# Substitutions in a minibinder against an AraC family regulator

The target is an AraC family transcriptional regulator from Enterobacteriaceae, possibly a single domain of it.

Target sequence: MDALCQEFGLARRTLQRGFAEYTGVSPQHYLARVRLLQARYLLRFSDLNIHAVAERCGFGDVSYFSRAFRRQFGISPNQCR

Starting minibinder: SPEEERERRKRIFIRFLDELIEIFVEALEEGDKELAERALKALEEAFKKYLPDASPAETAEFKFFIAELRELIQ

Co-folded model of the target and the binder:
């Protein structure tokens, strides 16, 4: 968190205000697309295993992650590596 | 060693990637297009700073990733 403010000029206040304003559950499907794009990058260009990628991208279930990934990209996470 | 330093920089980049994506998502949820774009620009800066020797293949995948995220701001 503090490194973001120092490295990239994102205001700490703005980040905290955004978090403090959340009062409900966000729709998960647009989050899923962003998370799957992040996962695709990590699968191809990091040494994280598929379980670790799913977890970092906010998926609590590797089987669900794999199905969502395939629906989005047409190949499995393992095939994407 | 040069390889150890490159691995260290990759780990730093991945940490910033995780954090900046959370900001981007929250900005989209709030309809804050300016913050969403700032998060993407910060991610581009982090890529240039921490992965200046990324392969053409990694650079192309990163650009694809950024372009796809930027379309969600629309």
């Amino acid at each position: 968190m503090d490194a973001l403010c120092q490295e990239f000029g994102l205001a700490r206040r703005t980040l905290q205000r955004g978090f403090a304003e959340y009062t409900g559950v966000s729709p998960q499907h647009y989050l899923a697309r962003v998370r799957l794009l992040q996962a695709r990058y990590l699968l191809r260009f990091s040494d994280l295993n598929i379980h670790a990628v799913a977890e970092r991208c906010g998926f609590g279930d590797v089987s669900y992650f794999s199905r969502a990934f395939r629906r989005q990209f047409g190949i499995s996470p393992n095939q994407c590596r | 060693s040069p390889e150890e330093e490159r691995e260290r920089r990759k780990r730093i980049f991945i940490r910033f990637l995780d954090e900046l994506i959370e900001i981007f998502v929250e900005a989209l949820e709030e309809g804050d297009k300016e913050l969403a774009e700032r998060a993407l620009k910060a991610l581009e800066e982090a890529f240039k700073k921490y992965l200046p020797d990324a392969s053409p293949a990694e650079t192309a995948e990163f650009k694809f990733f950024i372009a796809e995220l930027r379309e969600l701001i629309q």

All structures and binding effects described here are computed, and however plausible, none has been measured.

## Round 1: D18Y and F64E

With D18Y and F64E, the modelled interaction gets stronger. In binder helix 1, Asp18 hydrogen-bonds to the target's Gln38 and forms a salt bridge with Arg56, whereas Tyr18 packs against both and reaches Leu42. Its broad ring may suit this partly hydrophobic patch. In helix 3, F64E gives up packing on target Arg40. The pair is carried forward into the baseline, the best design so far.

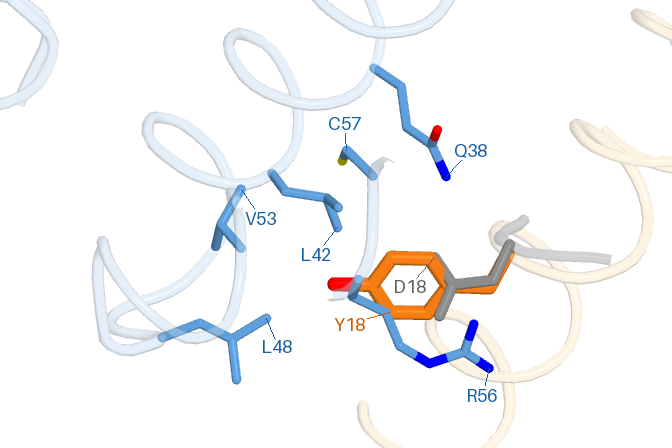
D18Y near target Gln38, Leu42 and Arg56, with the old side chain gray, the new one orange and target residues blue. In every panel, a dashed line is a polar contact in that particular model; only those that persist from model to model count as bonds in the text.

## Round 2: E19V and E29A

E19V and E29A, both in helix 1, are predicted to destabilize the complex. Val19 still touches the target's Leu4, but Ala29 loses the glutamate's contact with target Pro27. Either that loss or valine's low helix propensity could be responsible, and the baseline stands.

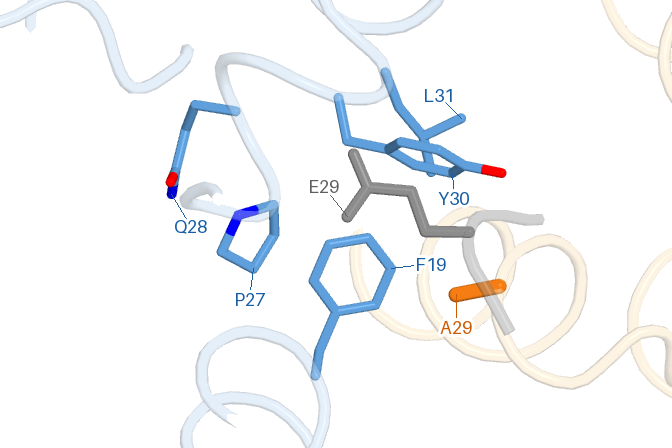
E29A near target Pro27 and Leu31.

## Round 3: R38A and A42L

R38A and A42L in helix 2 are expected to reduce affinity sharply. Ala38 keeps contact with target Leu10 but loses the arginine's hydrogen bond to the Gly9 backbone. Leu42 of the binder extends from target Phe8 to Leu10 and Leu15, while helix 1 loses contacts with target Ala3 and Leu4, which may indicate crowding. Neither substitution is kept.

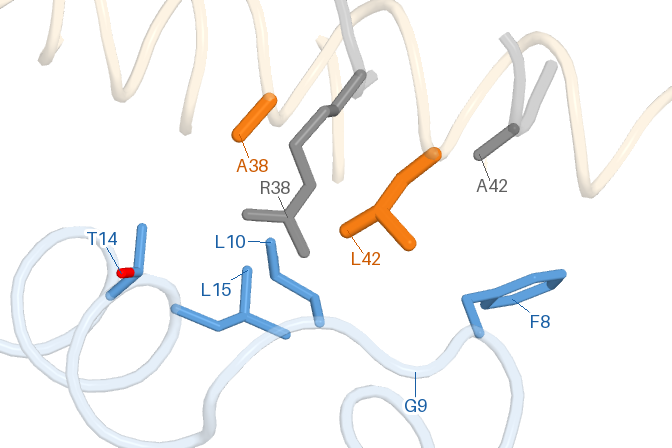
A42L and R38A near target Phe8, Gly9, Leu10 and Leu15.

## Round 4: L51P and E68Q

The variant carrying L51P and E68Q is predicted to bind far worse and is dropped. Pro51, in a binder loop, loses the leucine's packing on target Phe45. In helix 3, Gln68 retains neither the glutamate's contact with target Leu37 nor its salt bridge to Arg40. The binder also shifts, perhaps because proline constrains the loop.

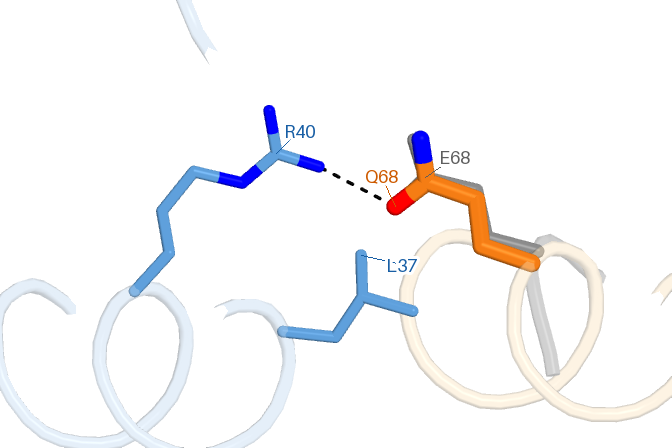
E68Q near target Leu37 and Arg40.

## Round 5: E61R and L69Y

E61R and L69Y in helix 3 make the modelled interaction much weaker. In the baseline, which stays, Glu61 pairs with target Arg44 and Leu69 lies against target Val34 and Leu37. The variant cannot be placed reliably, so charge repulsion and tyrosine's bulk are only possible explanations.

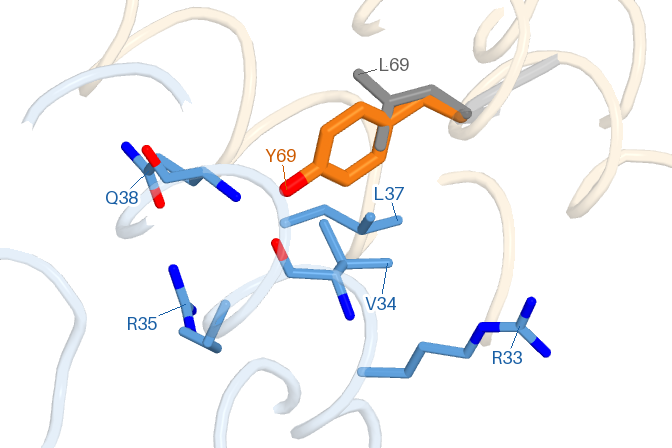
L69Y, overlaid on the earlier pose, near target Val34 and Leu37.

## Round 6: E26G and A39K

E26G and A39K leave predicted affinity essentially unchanged and are not adopted. Helix 1 loses the contact of Glu26 with target Leu15, and helix 2 loses the faint one of Ala39 with target Leu10. The binder moves and its Phe16 leaves the target's Ala3, Leu4 and Phe8. The contacts do not explain why this costs so little.

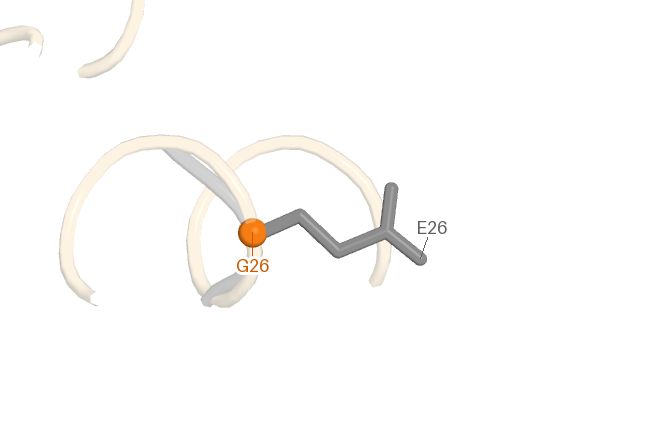
E26G, with the old binder overlaid on the new pose and no target residue close enough to draw.

## Round 7: F16L and V25W

Together, F16L and V25W in helix 1 are predicted to destabilize the complex greatly. Leu16 keeps the target's Leu4 and Phe8 but loses Ala3, while Trp25 meets target Leu31 and Val34 just as valine does. The rigid indole may fit poorly, although such similar contacts leave the cause unclear. Both are discarded.

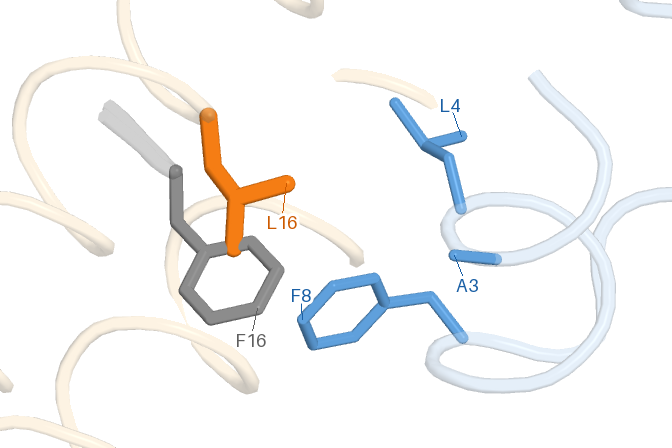
F16L near target Ala3, Leu4 and Phe8.

## Round 8: R15E and V25M

R15E and V25M, both in helix 1, are expected to enhance affinity. Arg15 has no stable partner, whereas Glu15 forms a salt bridge with target Arg56. Met25 preserves packing on target Leu31 and Val34 and adds Arg35, although binder Glu22 loses its salt bridge there. Complementary charge and a flexible hydrophobic chain may both help, and both enter the baseline.

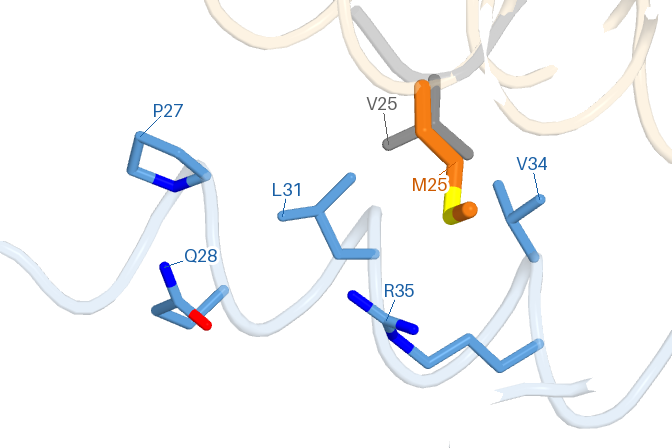
V25M near target Leu31, Val34 and Arg35.

## Round 9: L17F and F65Y

After L17F and F65Y, the modelled interaction gets far weaker. Phe17 in helix 1 adds target Gln38 to the leucine's partners, Tyr41 and Leu42. Tyr65 in helix 3 keeps target Leu37, Gln38 and Tyr41. Both enlarged side chains address the same patch, suggesting overpacking or an unsatisfied hydroxyl. The baseline is retained.

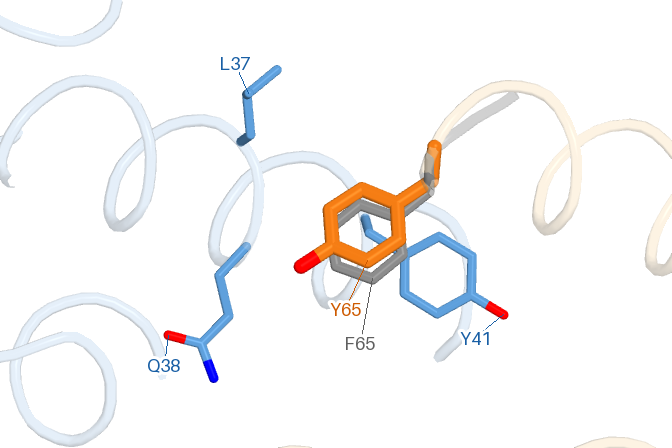
F65Y near target Leu37, Gln38 and Tyr41, with the old binder overlaid on the new pose.

## Round 10: Y18F and F62M

With Y18F and F62M, the design is predicted to bind about as well, and the baseline holds. In helix 1, Phe18 keeps the target's Gln38, Leu42 and Arg56, so the hydroxyl appears dispensable. In helix 3, Met62 takes over the ring's packing on target Tyr41.

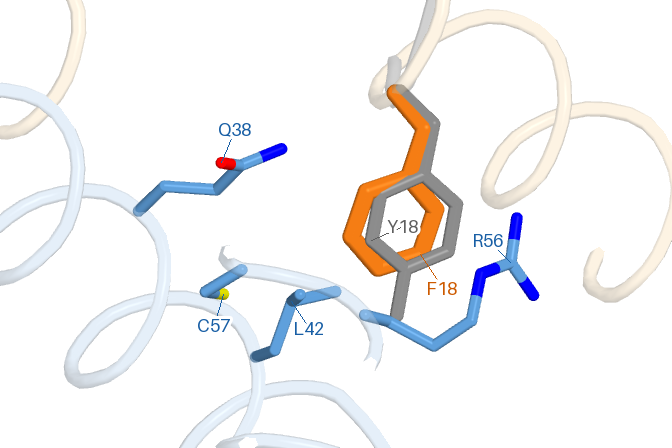
Y18F near target Gln38, Leu42 and Arg56, with the old binder overlaid on the new pose.

## Round 11: L17V and L72F

The combination of L17V and L72F is predicted to stabilize the complex. In helix 1, Val17 keeps target Leu42 but releases Tyr41, which binder Phe13 now touches. In helix 3, Phe72 keeps target Arg33 and exchanges Tyr30 for Val34 and Leu37, both of which binder Leu69 vacates. This redistribution of bulk may improve the fit, and the pair joins the baseline.

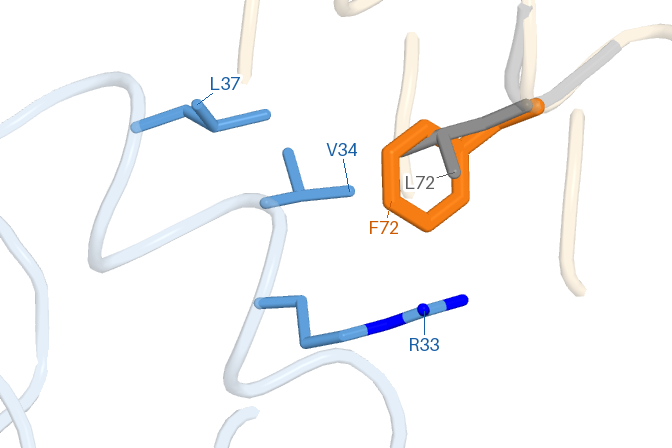
L72F near target Arg33, Val34 and Leu37, with the old binder overlaid on the new pose.

## Round 12: L28W and E68K

A large drop in affinity is expected from L28W and E68K. The baseline, which remains, sets Leu28 of helix 1 against target Leu31, and Glu68 of helix 3 against target Leu37 and Arg40. No dependable placement emerges for the variant. Tryptophan may be too large, or lysine may repel Arg40.

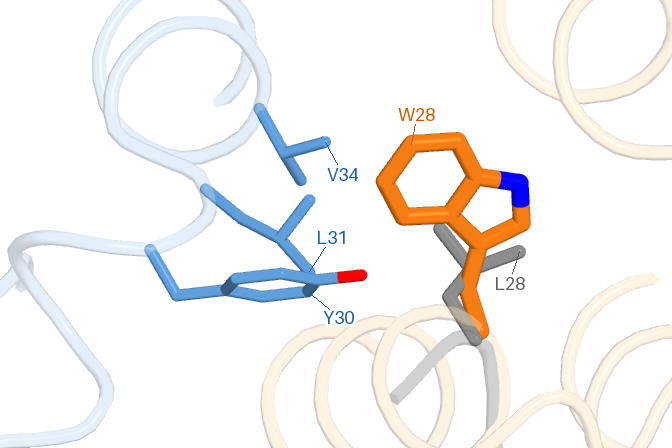
L28W, overlaid on the earlier pose, near target Tyr30, Leu31 and Val34.

## Round 13: M25V and E68L

M25V and E68L make little difference to the modelled interaction and are not kept. Val25 in helix 1 loses target Arg35. Leu68 in helix 3 loses the salt bridge to target Arg40 but stays on Leu37, which binder Leu69 regains. Neither the methionine nor this bridge seems essential, although hydrophobic packing may compensate.

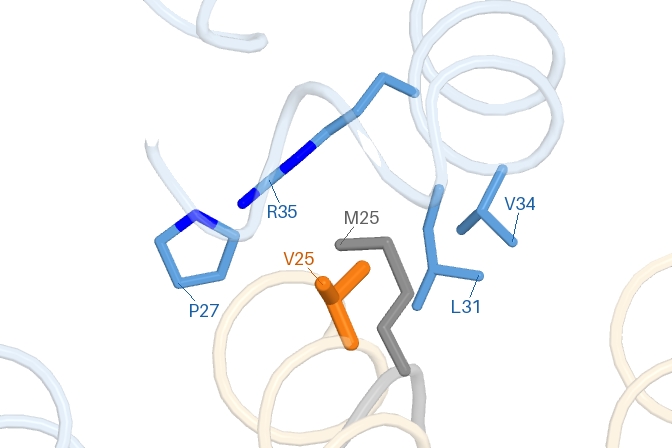
M25V near target Leu31, Val34 and Arg35.

## Round 14: F62M and F65W

F62M with F65W, both in helix 3, is predicted to bind worse. Met62 again rests on target Tyr41, while Trp65 keeps the phenylalanine's partners and adds a hydrogen bond to the backbone of target Leu37. Since F62M is tolerated in round 10, tryptophan's bulk is the likelier cause. The baseline stays.

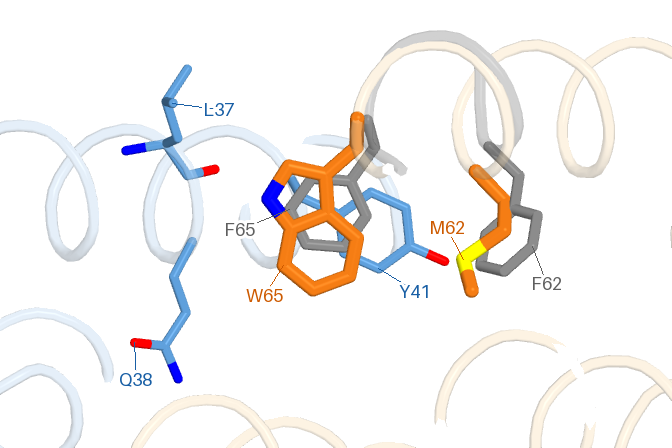
F65W and F62M near target Leu37, Gln38 and Tyr41.

## Round 15: E22R and E61D

Predicted stability hardly moves with E22R and E61D, which are set aside. Position 22 in helix 1 only grazes target Leu15 with either charge. In helix 3, Asp61 preserves the salt bridge to target Arg44, suggesting that a shorter acid suffices.

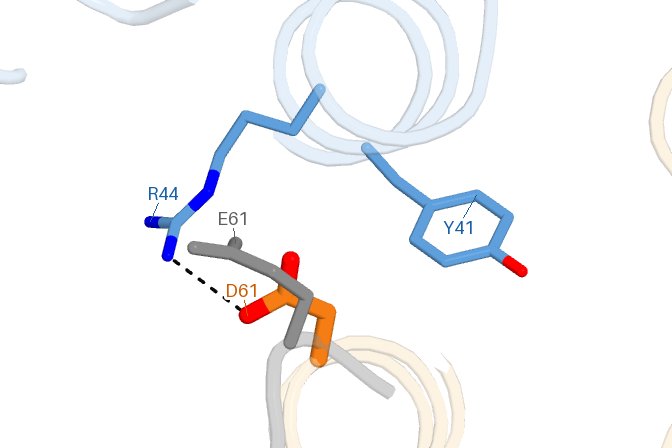
E61D near target Tyr41 and Arg44.

## Round 16: I23E and E29G

I23E and E29G in helix 1 are expected to leave affinity much the same. Position 23 trades a marginal contact with target Leu15 for one with Arg13, and Gly29 loses the glutamate's packing on target Leu31. Both sites appear peripheral, and the baseline is unchanged.

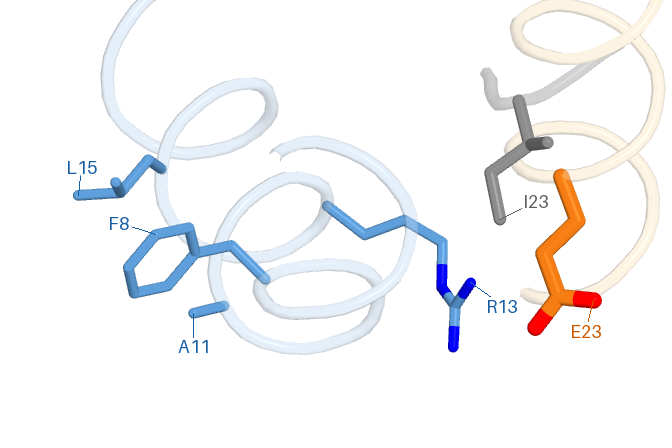
I23E near target Arg13 and Leu15.

## What the predictions favor

The best design comes from round 11 and carries R15E, L17V, D18Y, V25M, F64E and L72F. It is predicted to bind far better than the start, with a confidently modelled interface.

Final sequence: SPEEERERRKRIFIEFVYELIEIFMEALEEGDKELAERALKALEEAFKKYLPDASPAETAEFKEFIAELREFIQ

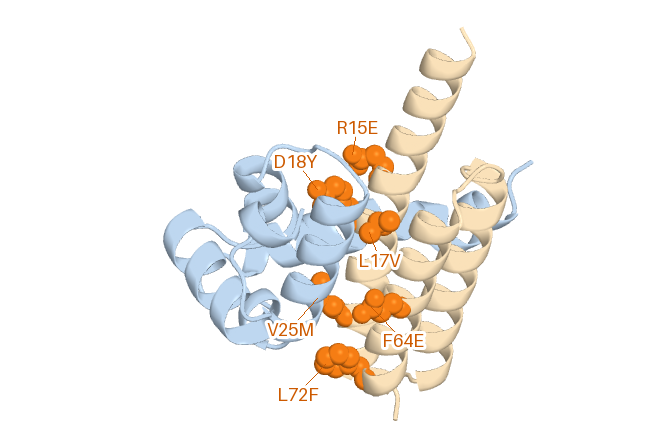
The final complex, with the target pale blue, the binder pale orange and side chains that differ from the start as orange spheres.

The predictions favor hydrophobic coverage of the target's Leu31, Val34, Leu37, Tyr41, Leu42 and Phe45, mainly from binder helices 1 and 3. On the binder, this means rings at 13, 18, 65 and 72, a compact side chain at 17, methionine or valine at 25, phenylalanine or methionine at 62, and leucine at 28 and 51. Acids suit the neighbouring arginines: binder position 15 pairs with target Arg56, 61 with Arg44, and, in the final model, 64 and 68 with Arg40, although leucine is tolerated at 68.

Because substitutions come in pairs, individual effects remain inferences. The predictions caution against positive charge at binder positions 61 and 68, proline at 51, larger side chains at 42 and 69, tryptophan at 25 or 28, and anything bigger than leucine at 17 or phenylalanine at 65, even where it adds contacts.